# Mutating an antibody Fv against a helix-turn-helix protein

The binder covered a surface of short helices and connecting loops, where charged side chains lay beside aromatic ones and exposed backbone. That surface belongs to the target, a helix-turn-helix protein from Alicyclobacillus. All structures and binding changes described here are computational predictions, not experimental observations.

Target sequence: MNSVVERIEKLRASRGVMKRQISLVCGKDASWYSKILSGERRLNIDDLEKISEYFGVHPCYFFSSIVDE

Starting Fv: VH: QVQLQESGPGLVAPSQSLSITCTVSGFPLRYFTLNWVRQPPGKGLEWLGMIKAWRKLRYNSALKSRLSISKDNSKSQVFLKMNSLHTDDTARYYCARLIVLRLDYWGQGTTVTVSS VL: DIVLTQSPASLSASVGETVTITCRASGNINDDLAWYQQKQGKSPQLLVYYASRRADGVPSRFSGSGSGTQYSLKINSLQPDDFGSYYCQHSDGKYVTFGGGTKLEIK

Structure prediction before any mutation:
């Protein structure tokens, strides 16, 4: 799992967002985000943009070490 | 600790402009979305607008022509300007952080009275 | 353009009673609904998000429920500190809207 995906998952879990909601926000089937977490699928830039918009954060938030604190 | 604090003029004359500053601490402003909300005395909450981390702006459509939101990431400040004030603009003005579709932290608010 | 209709506008209740406040959305909002408590003279504080999840530090006697267009906040065993105003809120990430509020007063 790359560090961007780990940071997305950290924010998702801390804010009580369901995994299927991340999938639906990206226009994917309900299981898609679980496949991103497992490494079965790759997160692309369009998906990151949609996820960032849903969370209300800049995409660069997920590249920042501030998330790890 | 996340903190937001509004600072405004207190009393302003009608037809003049209102300027309020929201100073934030405990998070890097550049990554987050900030909102302005007001509350007239004895009334409910009215959303005014937001500035997204990418400086994208959204405004309450009824007020859009009079509103301007901006920010200075280096000072951790978000600004609200409202032109052409009416006495109906008397309210407590709040800034609040939007994350995952909800406002998790609010400032204490600053009261602005529009009166002669 | 979602409109939130909150009821009742005001409510009187005694300590120890259970009350329910409702929020109806003009269209399906997919549980993207939050509840706020505002005590007299204070800023609003988040109570519930995603329709039913309590914010950190919120007592379990507060519970949110609902789906689609119909949502409720239930307060069990009212305490003196619970009196104040309550607001529901929705956002699609581009706009924010609030319900009209419910003032909860001590009987």
């Amino acid at each position: 799992m790359n560090s961007v995906v780990e940071r997305i998952e950290k924010l998702r879990a801390s804010r009580g967002v369901m995994k299927r909601q991340i999938s639906l926000v990206c226009g994917k089937d309900a299981s898609w985000y679980s496949k991103i977490l497992s490494g079965e699928r790759r997160l692309n830039i369009d998906d990151l943009e949609k996820i960032s918009e849903y969370f209300g954060v800049h995409p660069c938030y997920f590249f920042s070490s501030i998330v790890d604190e | 600790q996340v903190q937001l604090q509004e600072s405004g003029p207190g009393l302003v004359a009608p037809s003049q402009s209102l300027s309020i500053t929201c100073t934030v601490s405990g998070f890097p402003l550049r990554y987050f979305t900030l909102n302005w909300v007001r509350q007239p005395p004895g009334k409910g909450l009215e959303w005014l607008g937001m500035i997204k981390a990418w400086r994208k702006l959204r405004y309450n459509s009824a007020l859009k022509s009079r509103l301007s939101i901006s920010k200075d990431n280096s000072k951790s400040q978000v600004f609200l300007k409202m032109n052409s004030l009416h006495t109906d603009d008397t309210a407590r003005y709040y800034c609040a952080r939007l994350i995952v579709l909800r406002l998790d932290y609010w400032g204490q608010g600053t009261t602005v009275t529009v009166s002669s | 353009d979602i409109v939130l209709t909150q009821s009742p506008a005001s409510l009187s209740a005694s300590v120890g009673e259970t009350v329910t406040i409702t929020c109806r959305a003009s269209g399906n909002i997919n549980d993207d609904l939050a509840w706020y408590q505002q005590k007299q003279g204070k800023s609003p504080q988040l109570l519930v998000y995603y329709a039913s999840r309590r914010a950190d530090g919120v007592p379990s006697r507060f519970s949110g429920s609902g789906s689609g267009t119909q949502y409720s906040l239930k307060i069990n065993s009212l305490q003196p500190d619970d009196f104040g105003s309550y607001y529901c809120q929705h956002s699609d990430g581009k706009y924010v809207t609030f319900g009209g509020g419910t003032k909860l007063e001590i009987k």

Numbering runs sequentially along each chain, without an antibody numbering scheme. Binder residues are marked VH or VL, and unmarked residues are the target's. At the start, CDR-H1 lay along the stretch from G56 to I66, CDR-H2 met E53, H58 and P59, and CDR-H3 reached R15, V17, Y54 and F55. VL touched R15, M18 and Q21. Each variant was built on the best design so far and compared with it.

## VH R97->K

Predicted affinity was about the same with VH R97->K. The CDR-H3 arginine had sat near R15, a like charge, whereas lysine made no stable target contact. Any relief of repulsion may have been offset as VH R102 and VL Y49 stopped packing on R15, although VL K94 reached E53. The mutation was not kept.

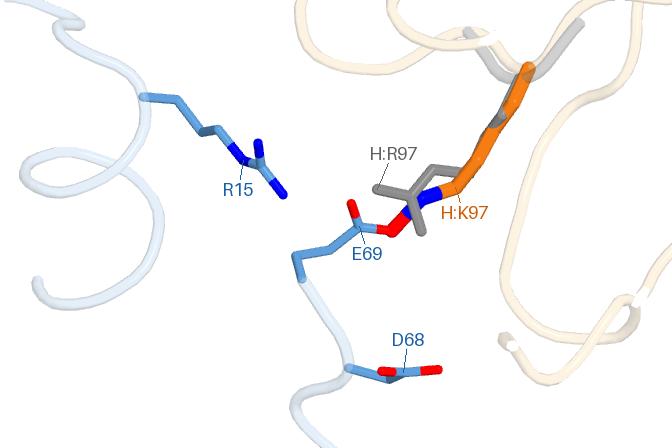
VH R97->K with target R15, D68 and E69; close-ups show the old side chain in gray, the new in orange and target residues in blue. Each close-up shows one of several predicted models, with close polar atoms joined by dashes; a bond that most other predictions lack is treated as absent in the text.

## VH T33->Q

VH T33->Q had a neutral predicted effect. Threonine in CDR-H1 had hydrogen-bonded to the backbone of G56, including through its own main chain, while glutamine only packed there. VH R102 and VL Y49 again lost their packing on R15. The contacts do not explain why these losses were tolerated. Threonine stayed.

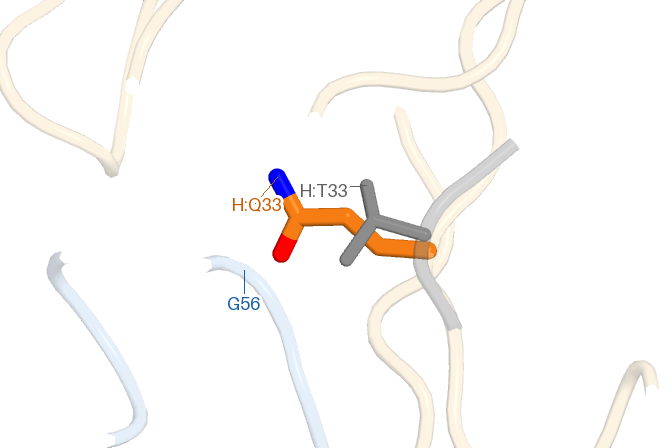
VH T33->Q beside target G56.

## VH Y31->P + VH L98->Y

The pair VH Y31->P + VH L98->Y was predicted to destabilize the complex. VH Y31 had made a main-chain hydrogen bond with H58 and packed on C60, Y61 and S64, while VH L98 only grazed F55 and G56. The variant could not be placed reliably on the target. Proline may have distorted CDR-H1, or tyrosine crowded CDR-H3. Neither was retained.

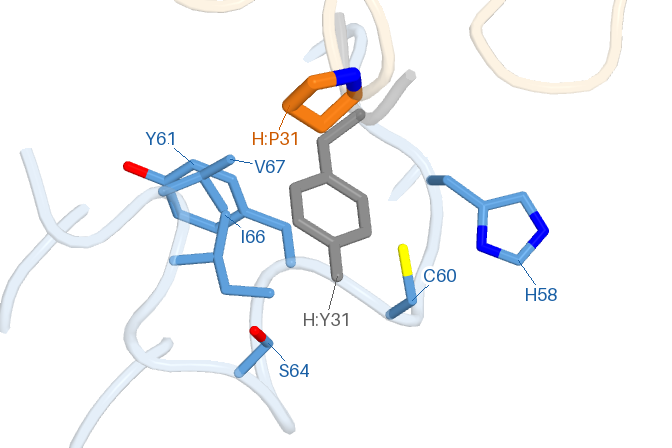
VH Y31->P with target H58, C60, Y61, S64, I66 and V67.

## VH Y31->N + VH T33->S

Predicted affinity was lower for VH Y31->N + VH T33->S. Both original residues had bonded to the target's backbone, at H58 and G56 respectively. Smaller polar side chains might have left CDR-H1 less well supported, but the modelled arrangement was too uncertain to show new contacts. The pair was dropped.

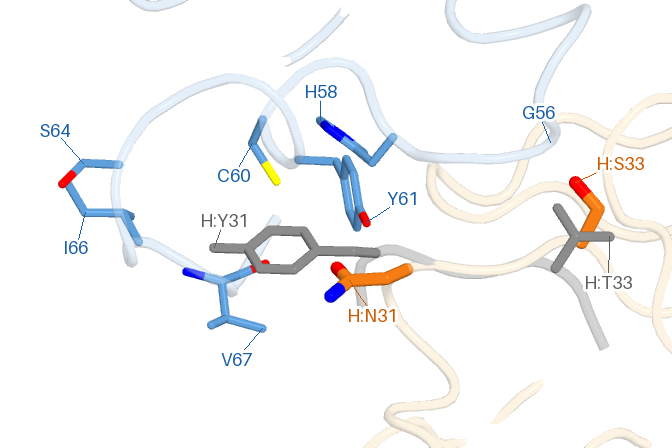
VH Y31->N + VH T33->S near target G56, H58, C60, Y61 and S64.

## VH K52->Q + VL Y49->F

Together, VH K52->Q + VL Y49->F were expected to enhance affinity. In CDR-H2, a salt bridge from lysine to E53 became a hydrogen bond from glutamine, and VH R58 took up a salt bridge with E53. The acid thus kept a charged partner and gained a neutral one, a plausible benefit.

In the framework, VL Y49 had packed on R15, which phenylalanine only brushed. Elsewhere, VH T33 gained packing on G56 and VH W54 on S52. Both mutations were carried forward, their separate contributions unknown.

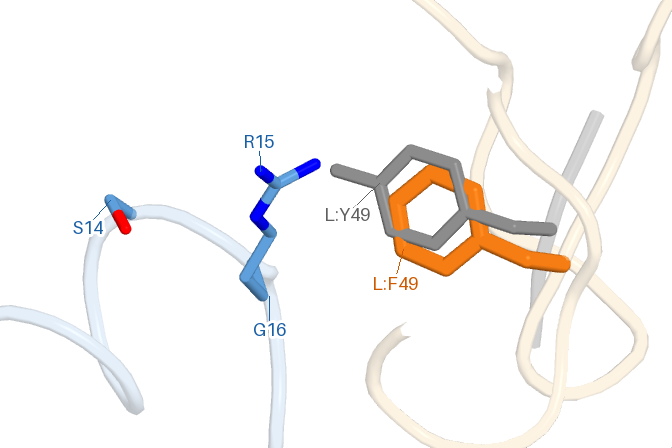
VL Y49->F beside target S14, R15 and G16.

## VH W54->T + VH L101->V

VH W54->T + VH L101->V was predicted to stabilize the complex. The CDR-H2 tryptophan had spread over S52, E53, V57 and H58, whereas threonine touched only H58. Valine in CDR-H3 kept leucine's packing on Y54.

Meanwhile, VH Q52 packed on E53, and VL D32 gained a hydrogen bond to Q21 and packing on Y54. Smaller side chains may have let neighboring loops settle more favorably, so a residue's own contacts need not reflect its value. This variant became the best design so far.

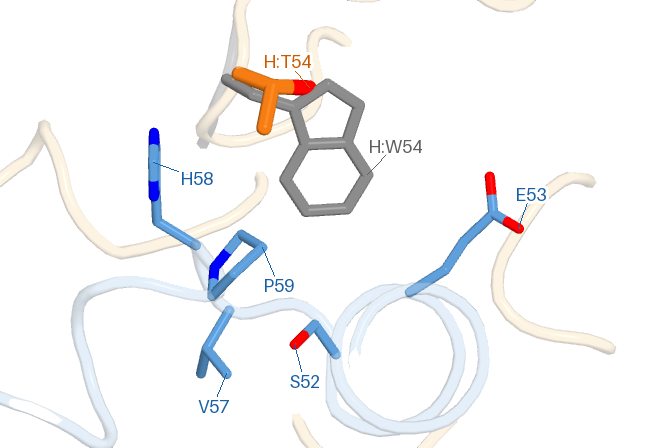
VH W54->T with target S52, E53, V57, H58 and P59.

## VH F32->K + VH V100->L

The predicted effect of VH F32->K + VH V100->L was strongly negative. Phenylalanine had packed on V57 and Y61; lysine gave that up and put a positive charge near R15. VH T33 also lost its hold on G56.

Leucine preserved valine's packing on R15, V17, Y54 and F55 and its backbone bond with F55, adding another with Y54. Lysine therefore seems the likelier cause, though it was not tried alone. Both were discarded.

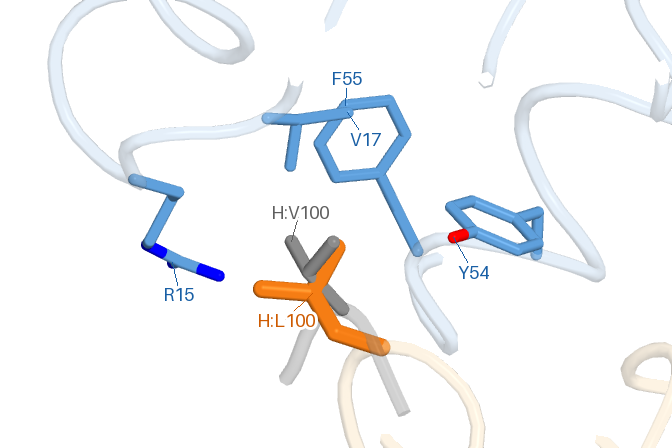
VH V100->L among target R15, V17, Y54 and F55.

## VH Y31->R + VL N30->Y

With VH Y31->R + VL N30->Y, predicted affinity was much lower. VH Y31 had bonded to the H58 backbone and lain on C60, Y61 and I66, while VL N30 in CDR-L1 scarcely reached Q21. Arginine may suit that largely nonpolar patch poorly, but no dependable binding geometry emerged to show which mutation mattered. Neither went forward.

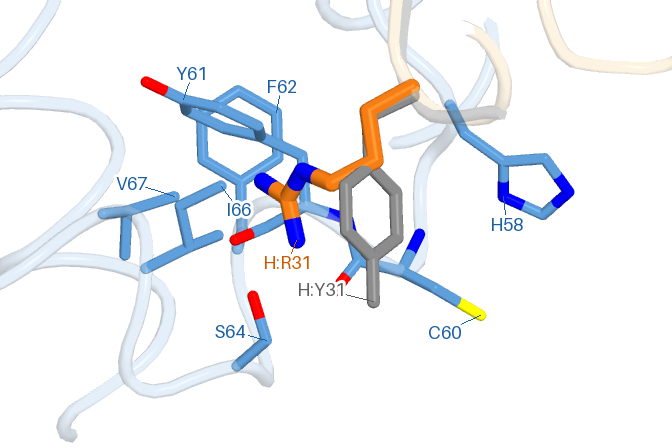
VH Y31->R, laid onto the earlier design's pose, near target H58, C60, Y61 and I66.

## VL D32->E

VL D32->E was expected to leave affinity essentially unchanged. Aspartate in CDR-L1 had hydrogen-bonded to Q21 and Y54 and packed on Y54. The longer glutamate kept the Y54 interactions but not the Q21 bond, suggesting that this bond was dispensable. Aspartate remained.

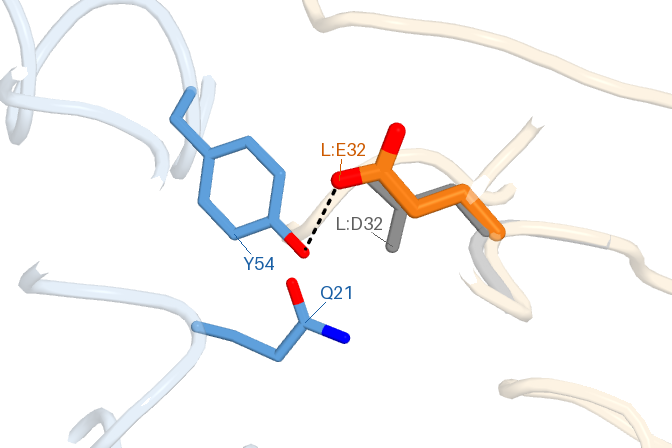
VL D32->E with target Q21 and Y54.

## VH T33->S + VH I99->P

VH T33->S + VH I99->P was predicted to destabilize the complex greatly. Serine kept the main-chain bond with G56 but lost threonine's other hydrogen bond and packing there. Isoleucine had packed on R15, while proline made only glancing contact with R15 and F55. The bonds from VH Q52 to E53 and VL Y50 to Q21 also disappeared.

Proline may have reshaped CDR-H3, but serine was present in an earlier unfavorable pair and cannot be cleared. The variant was set aside.

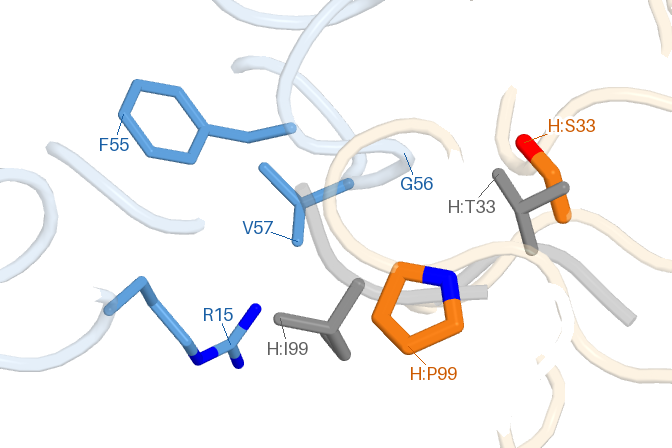
VH T33->S + VH I99->P with target R15, F55, G56 and V57.

## VH R58->I

On its own, VH R58->I was expected to reduce affinity sharply. The CDR-H2 arginine had formed a salt bridge with E53, whereas isoleucine made no lasting target contact, and VH Q52 stopped packing on E53. New salt bridges to E53 from VH K56 and VL K94 did not compensate, which suggests that the arginine's position and geometry mattered beyond its charge. It was preserved.

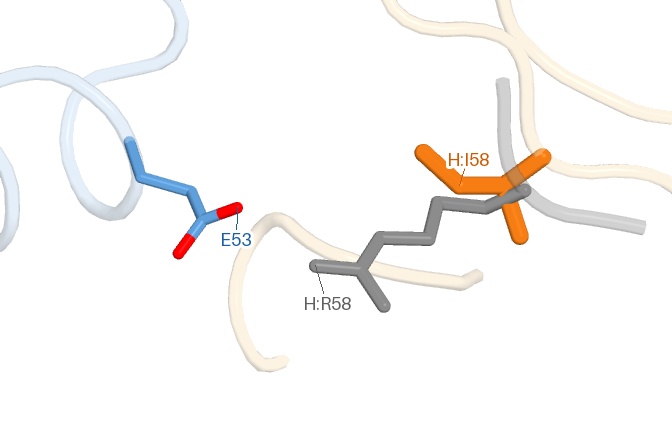
VH R58->I and target E53.

## VL R53->V + VL K94->Y

The predicted effect was negative for VL R53->V + VL K94->Y. In CDR-L2, valine lost arginine's faint contact with G16 and M18. In CDR-L3, tyrosine kept lysine's packing on E53 and added a hydrogen bond, and VH K56 formed a salt bridge there.

However, VH Q52 left E53, and VH Y31 stopped packing on Y61. The new bonds may simply have displaced better interactions. The pair was not adopted.

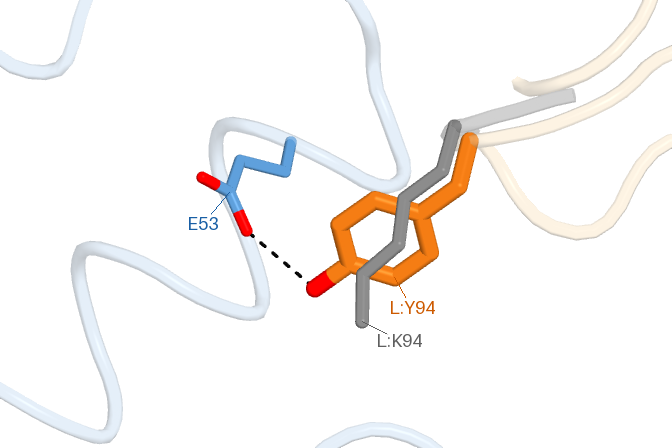
VL K94->Y and target E53.

## VH R102->E

Predicted affinity was higher after the charge reversal VH R102->E. The CDR-H3 arginine had hydrogen-bonded to the backbone of R15; glutamate formed a salt bridge with its side chain. VH R97 no longer sat close to R15, so attraction probably replaced repulsion.

VL N30, VL F49 and VL Y50 gained packing on Q21, R15 and G16 respectively, although VH V100 left V17 and VH V101 left Y54. The mutation joined the best design so far.

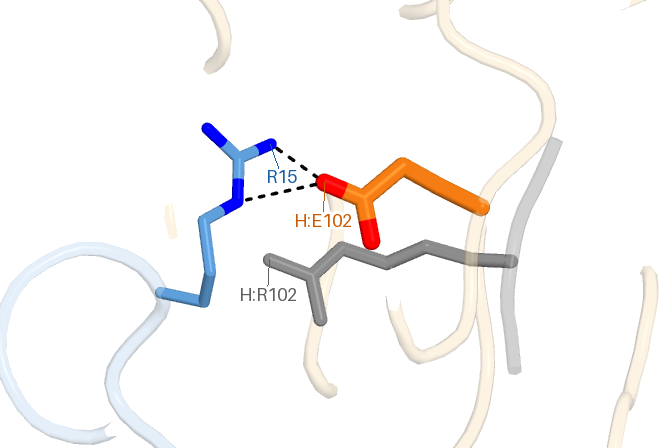
VH R102->E and target R15.

## VL K94->R

No appreciable change in affinity was predicted for VL K94->R. Arginine packed on E53 just as lysine had, so either long, positive side chain appeared to serve. Lysine was left in place.

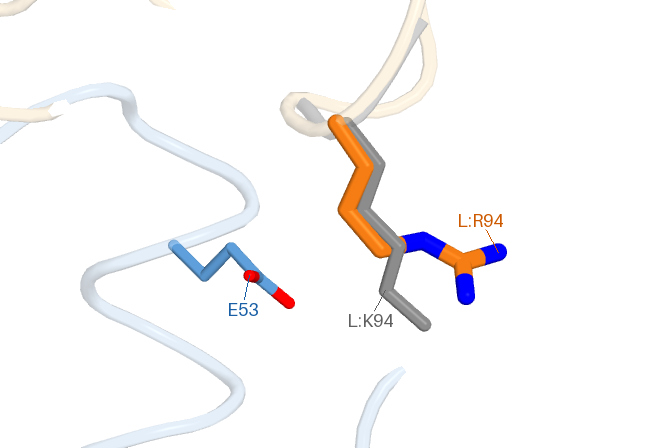
VL K94->R and target E53.

## VH Y31->V

For VH Y31->V, predicted affinity held level. Valine kept the backbone bond with H58 and packing on Y61, but lost tyrosine's contacts with C60 and I66. VH P28 also left I66. The aromatic ring thus seemed unnecessary, provided the backbone bond and some nonpolar contact survived. The mutation was not taken up.

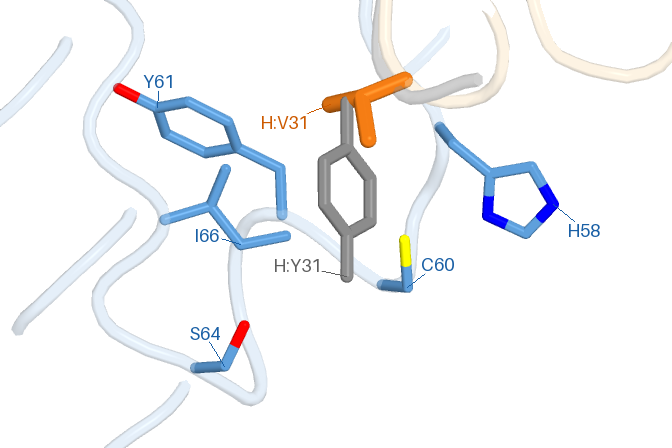
VH Y31->V with target H58, C60, Y61, S64 and I66.

## VH L98->R + VL N30->H

The combination VH L98->R + VL N30->H was expected to enhance affinity. Leucine had only skimmed F55 and G56, whereas arginine hydrogen-bonded to the backbone of E53 and Y54. Carbonyls near a helix's end often lack partners, which may explain the fit. Histidine kept asparagine's packing on Q21 and extended it to L24.

In addition, VH K56 formed a salt bridge with E53, VH I99 packed on L11, and VL R53 bonded to the S14 backbone. Both mutations were kept, and neither can be credited alone.

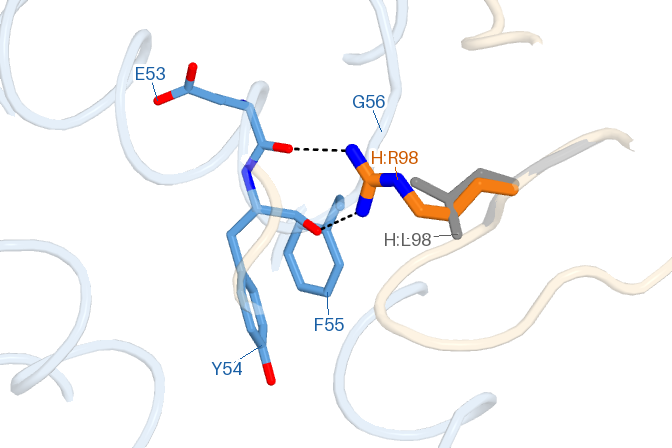
VH L98->R with target E53, Y54, F55 and G56.

## The final design

That last variant was the best overall, with a confidently modelled interface and much higher predicted affinity than the start. It carried VH K52->Q + VH W54->T + VH L98->R + VH L101->V + VH R102->E + VL N30->H + VL Y49->F.

Final Fv: VH: QVQLQESGPGLVAPSQSLSITCTVSGFPLRYFTLNWVRQPPGKGLEWLGMIQATRKLRYNSALKSRLSISKDNSKSQVFLKMNSLHTDDTARYYCARRIVVELDYWGQGTTVTVSS VL: DIVLTQSPASLSASVGETVTITCRASGNIHDDLAWYQQKQGKSPQLLVFYASRRADGVPSRFSGSGSGTQYSLKINSLQPDDFGSYYCQHSDGKYVTFGGGTKLEIK

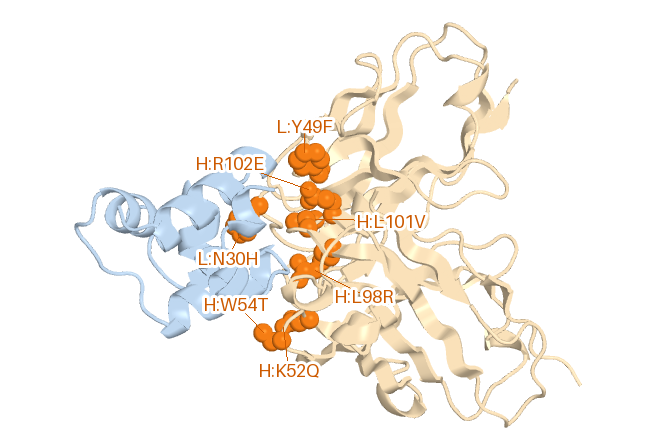
The final complex, with the target in pale blue, the binder in pale orange and side chains that differ from the start as orange spheres.

## What this target wants from a binder

The predictions favor complementary charges at two sites: glutamate at VH 102 for R15, and arginine at VH 58 for E53. These have the clearest support, from single mutations. Around E53, they also favor glutamine at VH 52 and accept lysine or arginine at VL 94.

Between these sites and beyond them, the modelled interface relies on backbone hydrogen bonds, from VH 100 to F55, VH 33 to G56, VH 31 to H58, and VH R98 to E53 and Y54. Nonpolar side chains accompany them: phenylalanine at VH 32, tyrosine or valine at VH 31, isoleucine at VH 99 and valine at VH 100. Smaller residues at VH 54 and VH 101 were favored together, as was histidine at VL 30 alongside VH R98.

The predictions argue against removing VH R58 or adding positive charge near R15. More tentatively, since these appeared only in pairs, they disfavor proline at VH 31 or VH 99, asparagine or arginine at VH 31, serine at VH 33, and tyrosine at VH 98, VL 30 or VL 94.